# Side-chain swaps in a minibinder against a Bacteroidota response regulator receiver protein

Target, a response regulator receiver protein from Bacteroidota: MKILLVEDNEIDVVLTKSYLDDVYADLQLDVVNNGADAIDFLLQQQEFSHCEEPDIVLLDLNLPKIDGLEVLQVVKNTQGKKHIPIIILTTSVLTADKNFALQNGALAYWEKPLDIALLKNILYNNSILIED

Starting binder: SPAYAKELVGELYYYRGQGDKKMQLFVFSYILANAEEPTEDVRKALLDFVKEASDLDATELMLEIARNNARDDGNKDLYDLYEFGLKELAKRR

Predicted structure:
């Protein structure tokens, strides 16, 4: 299974990776730390033209350069990329951010830290590869 | 803030009492992000956590990041605390 984590906080990257590694032995985790790189990765352009599409994206909203809501909009309005499952994983408690994300095609909106039980359920319910 | 860091210390000991290793690591990450000075409470909590941490690699990486941030901020007291934490963690390897 391939996950893209979009997160600029280095300690949060370490935490999320530790949570994922406890459950998924063969996980490929790619990390980008800003919205511009997230767009280039998901659209497979610039230095990411040879990267494989992730099975799921964990996307923080508070990102430098291009924020996470804009990343979501760009990807979900790009032909051939709308299918990519994007979960918001953030500290933002703003109802407006949650509503905007869900209205613009986010699969879920979760507050940090990553809840592995929620992740397993959403992967199962959306027929995405599941590993013990 | 110092008040929030003190609250997080309380939460760390709560999850330690529950045996919840994942929540301990989460709370530890927030202590590192919110500590502004090495208060007695923060120092003790950090050293107690390091002695029993289940994910040594994640704990080491988090301490290294926090130490480097303290250096970049000019916060010598936090730098020295995190460096000491790394030395204590190394004893477990």

All structures and binding changes described here were predicted by computation, and none was checked by experiment.

## Binder helix 2 near target Y19 and L15

The first variant combined K22M and L32V in binder helix 2 and was predicted to bind more tightly than the start. M22 gave up the lysine's salt bridge to target D22, kept the backbone hydrogen bond to target Y19, and added nonpolar contact with target I116. Position 32 only grazed target I11 with either side chain. Neither swap could be credited separately, and both passed into the current lead.

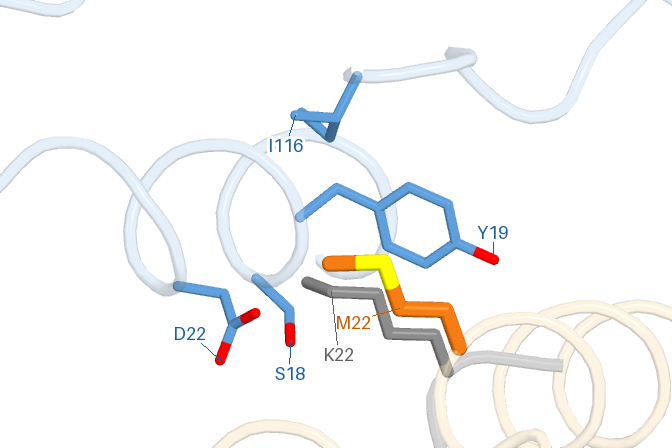
Binder swap K22M near target Y19, D22 and I116, with the old side chain gray, the new one orange and target residues blue. Throughout, dashed lines are the polar contacts of just the one model drawn; the text goes by what most predictions agree on, which may be fewer bonds.

With M23K, the binder was predicted to bind much more weakly. M23 had brushed target Y19 and P113, whereas lysine brushed only Y19. So small a change did not explain the loss, although a charge may have been unwelcome beside these largely nonpolar rings.

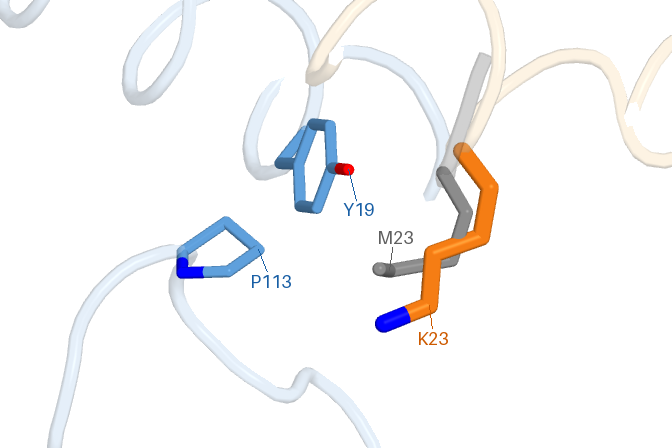
M23K beside target Y19 and P113.

M22F with L25I was predicted to weaken binding greatly. In the current lead, M22 lay against target Y19, D22 and I116, and L25 against target L15. The variant could not be placed reliably on the target, so its contacts and each swap's share were unknown.

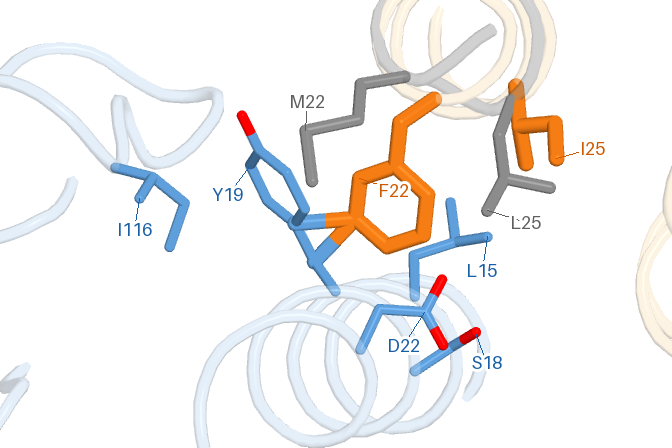
M22F and L25I near target L15, Y19, D22 and I116.

The single swap F26M was predicted to bind more weakly. Methionine still met target L15 and P113, but elsewhere binder M22 lost contact with target D22 and binder M62 with target I11. The rigid phenyl ring may have helped seat the wider interface.

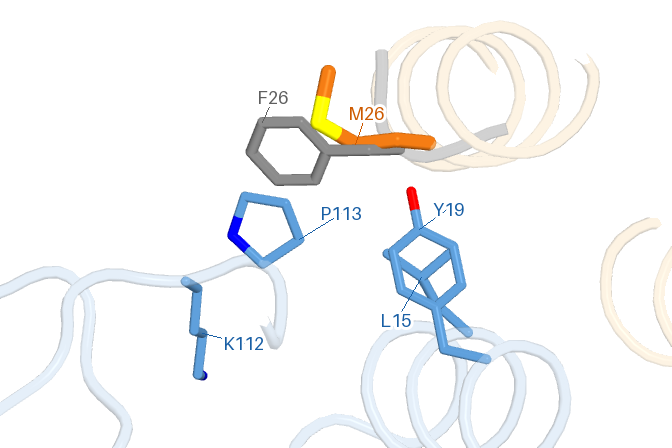
F26M beside target L15 and P113.

Pairing F26H with V32L gave much weaker predicted binding, and no dependable model of the complex. Histidine put a polar ring where phenylalanine had covered target L15 and P113, a plausible cost, though the return to L32 was not tested separately.

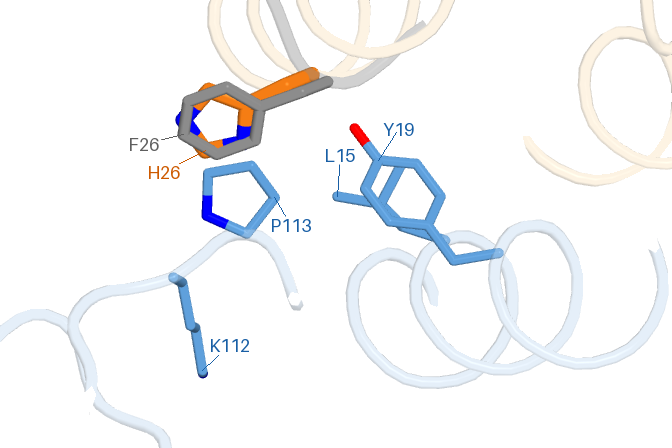
F26H beside target L15 and P113.

F26L was predicted to bind far more weakly. Leucine retained contact with target P113 but lost target L15. Nonpolar character alone thus appeared insufficient, and the site seemed to need the reach and flat face of phenylalanine.

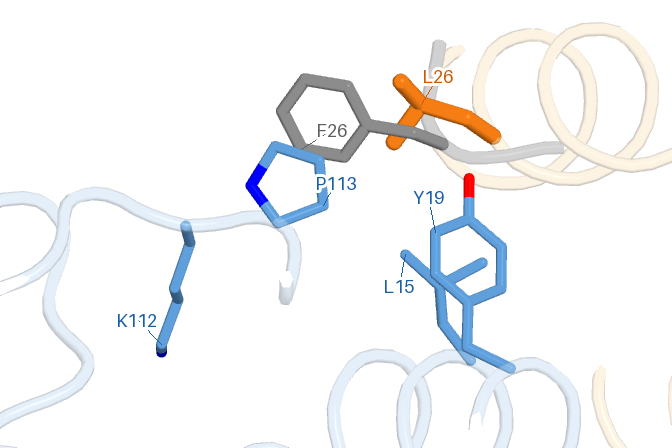
F26L near target L15, Y19, K112 and P113.

M22F on its own was predicted to bind more weakly. The ring lay against target Y19 and D22, but the backbone hydrogen bond to Y19 and the contact with I116 disappeared. A long, flexible side chain probably fitted here more easily. The loss was milder than with L25I included, suggesting that the β-branched isoleucine had added a penalty.

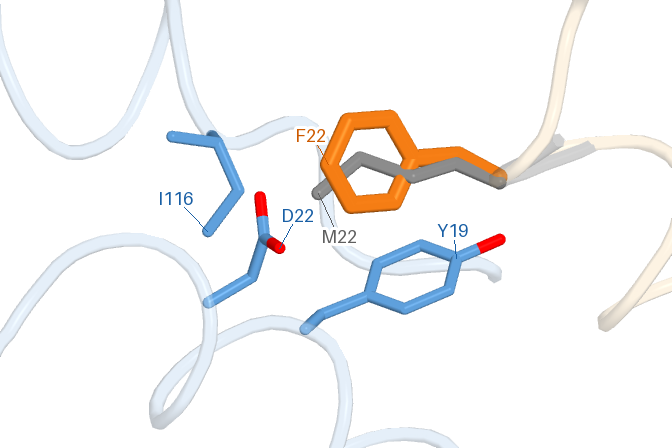
M22F beside target Y19, D22 and I116.

A variant carrying M22K and A33Q was predicted to bind more tightly. The restored lysine traded contact with target I116 for the salt bridge to target D22. At position 33, alanine had scarcely reached target I11, whereas glutamine rested against it and hydrogen-bonded to target N9 and D12. An amide on a longer side chain plausibly suited that mixed polar and nonpolar patch, but its effect was not isolated. The current lead now held K22, V32 and Q33.

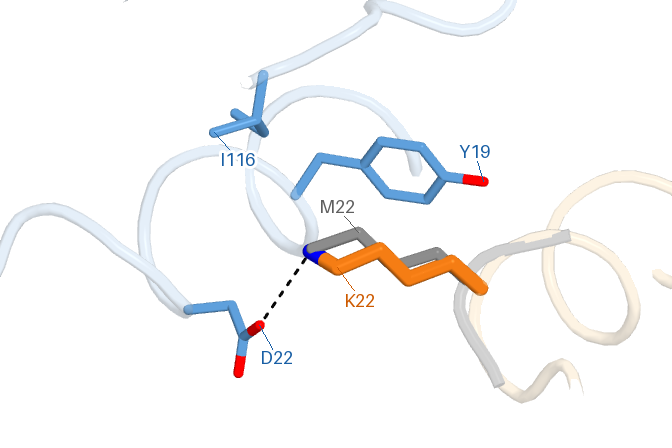
M22K beside target Y19, D22 and I116.

## Binder helices 2 and 4 along target I11, V14 and L15

S29N in helix 2 was predicted to bind much more weakly. Serine had sat just within reach of target I11 and L15, and the variant had no trustworthy bound arrangement. A larger polar group may have crowded this nonpolar surface.

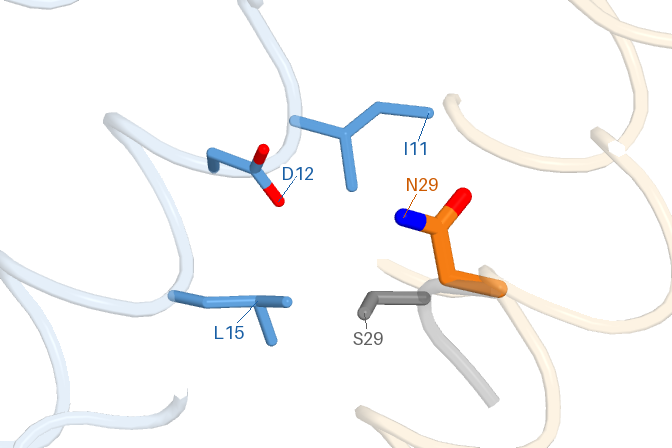
S29N near target I11, D12 and L15.

Predicted binding was also far weaker for L25S with M62L, which could not be positioned with confidence. L25 had covered target L15, while M62 in helix 4 had spanned target I11, V14 and L15. Serine removed nonpolar bulk and leucine shortened the reach, so either could have been responsible.

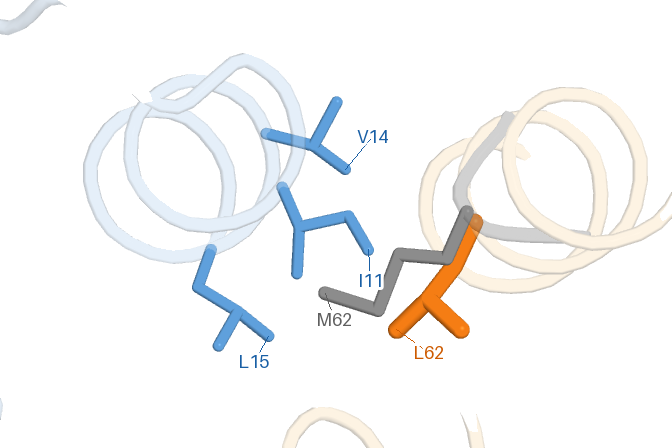
M62L beside target I11, V14 and L15.

M23I together with V32A was predicted to bind much more weakly, and the placement of the binder became uncertain. Both original residues had touched the target only lightly, so their contacts offered little explanation. Disturbed packing within the binder was one possibility.

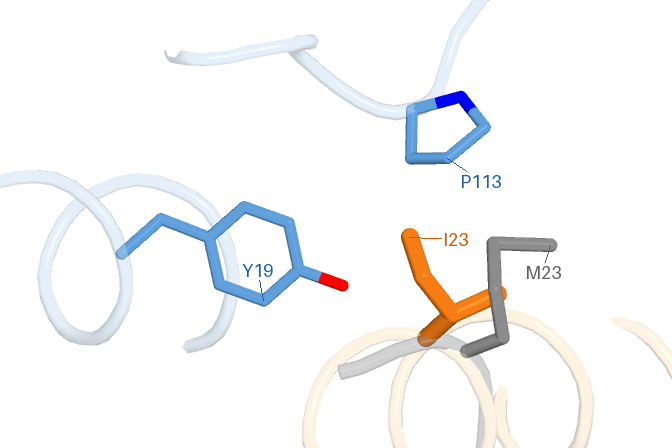
M23I near target Y19 and P113.

The combination of F26N and A58Y was predicted to bind far more weakly. In helix 4, alanine had only skimmed target V14 and S18. Tyrosine lay against both, reached target K17 and D21, and hydrogen-bonded to D21. However, N26 lost contact with target K112 while keeping L15 and P113, and binder D55 lost its hydrogen bond to target S18. Removing the phenyl ring may have outweighed the new contacts, or the tyrosine may itself have shifted the binder.

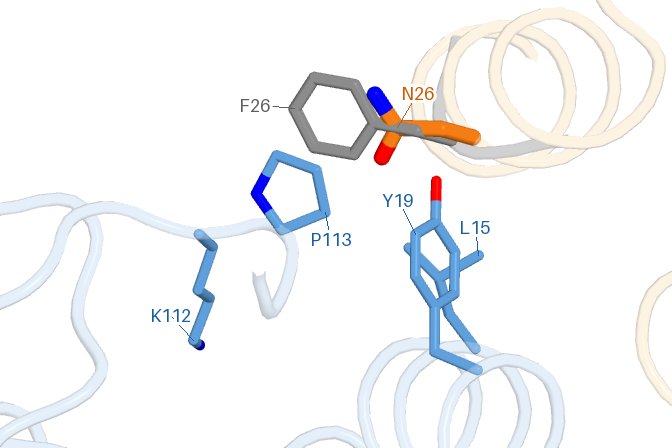
F26N near target L15, K112 and P113.

For F26Y with V32G, the prediction was much weaker binding, with no reliable complex to inspect. Tyrosine added a hydroxyl to the ring that had met target L15, K112 and P113, and glycine tends to destabilize helices. The two effects could not be separated.

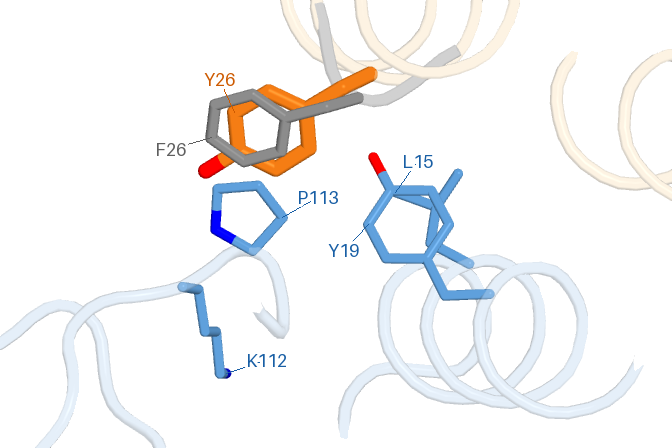
F26Y near target L15, K112 and P113.

L61F in helix 4 was predicted to bind more weakly. Both side chains rested on target V14, so the larger ring gained no new partner, and the contacts left the decline unexplained.

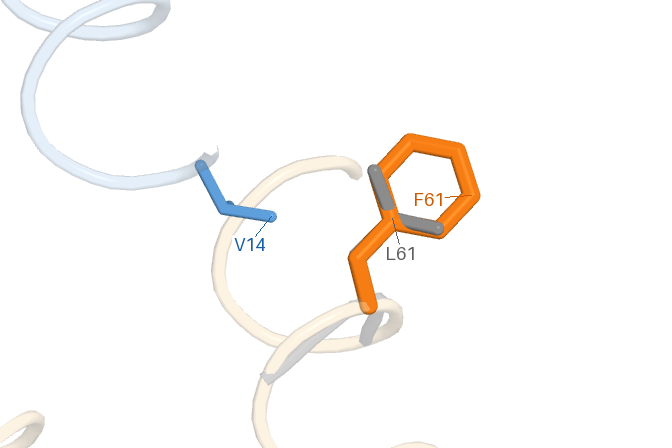
L61F beside target V14.

## The polar edges near target S18 and D12

D55S, in a binder loop, was predicted to bind about as tightly as the current lead. The hydrogen bond to target S18 gave way to a faint contact, and the salt bridge from binder K22 to target D22 also disappeared. These polar links seemed to contribute little, perhaps because water competed for them. D55 was retained.

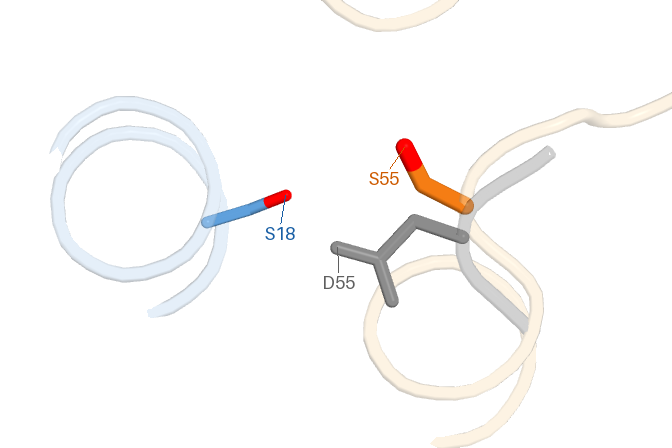
D55S beside target S18.

Y30R in helix 2 was predicted to bind more tightly. Tyrosine had made only glancing contact with target D12, T91 and K112, whereas arginine formed a salt bridge with D12. Its positive charge probably complemented this acidic part of the target. R30 joined the current lead.

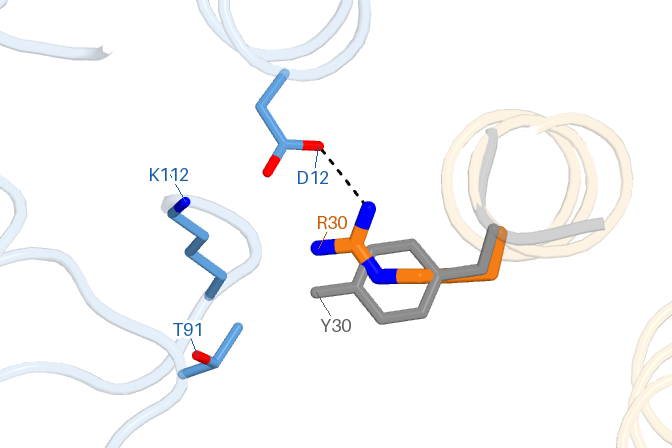
Y30R near target D12, T91 and K112.

When Q33H was combined with L61F, the binder was predicted to bind more weakly. Histidine kept the hydrogen bond to target N9 but lost the one to D12 and the contact with I11, while F61 remained on target V14. Because L61F alone had been unfavorable, the cost of histidine was uncertain.

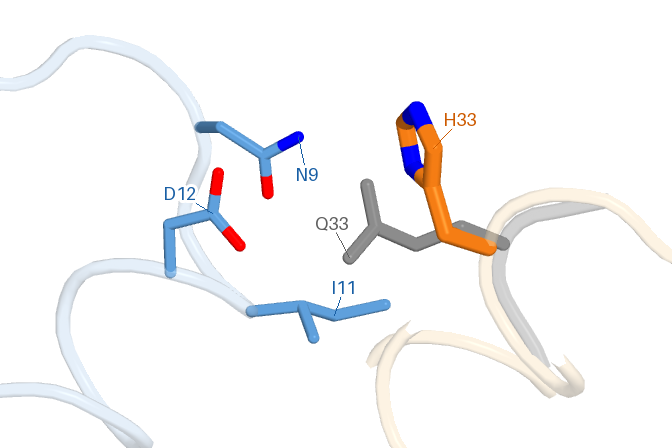
Q33H near target N9, I11 and D12.

R30F with D55S was predicted to bind more weakly. Phenylalanine could not form the salt bridge to target D12 and merely brushed target T91. S55 lost the hydrogen bond to target S18, and binder K22 no longer lay against target D22. Since D55S alone had been neutral in the preceding lead, losing the arginine was the likelier cause.

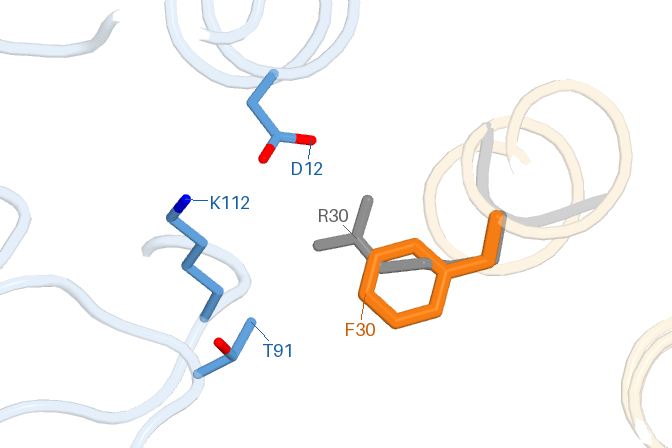
R30F near target D12, T91 and K112.

## The resulting interface

The best design differed from the start by Y30R, L32V and A33Q. It was predicted to bind much more tightly than the start, with a confidently modelled interface.

Final binder: SPAYAKELVGELYYYRGQGDKKMQLFVFSRIVQNAEEPTEDVRKALLDFVKEASDLDATELMLEIARNNARDDGNKDLYDLYEFGLKELAKRR

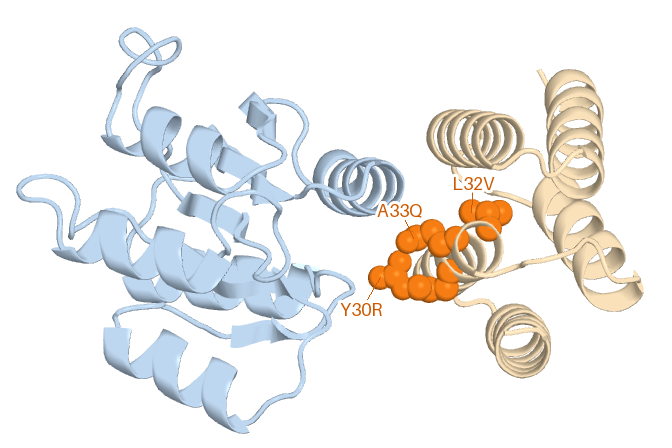
The final complex, with the target pale blue, the binder pale orange and side chains that differ from the start as orange spheres.

The predictions favored a closely fitted nonpolar center. Binder F26 covered target L15, K112 and P113, and every variant that replaced it fared worse. Binder L25 added contact with target L15, while L61, M62 and I65 supplied aliphatic side chains along target E10, I11, V14 and L15, although I65 was never varied.

At the edges, the predictions favored a positive residue at binder position 30 facing target D12, and were consistent with glutamine at 33 bridging target N9 and D12. Position 22 accepted flexible lysine or methionine beside target Y19, and the hydrogen bond from binder D55 appeared dispensable. They argued against phenylalanine at 22 or 61, lysine at 23 and asparagine at 29, and, less directly, against shrinking or branching changes at 25 and 62. Even positions that hardly touched the target, such as M23 and S29, were predicted to matter greatly.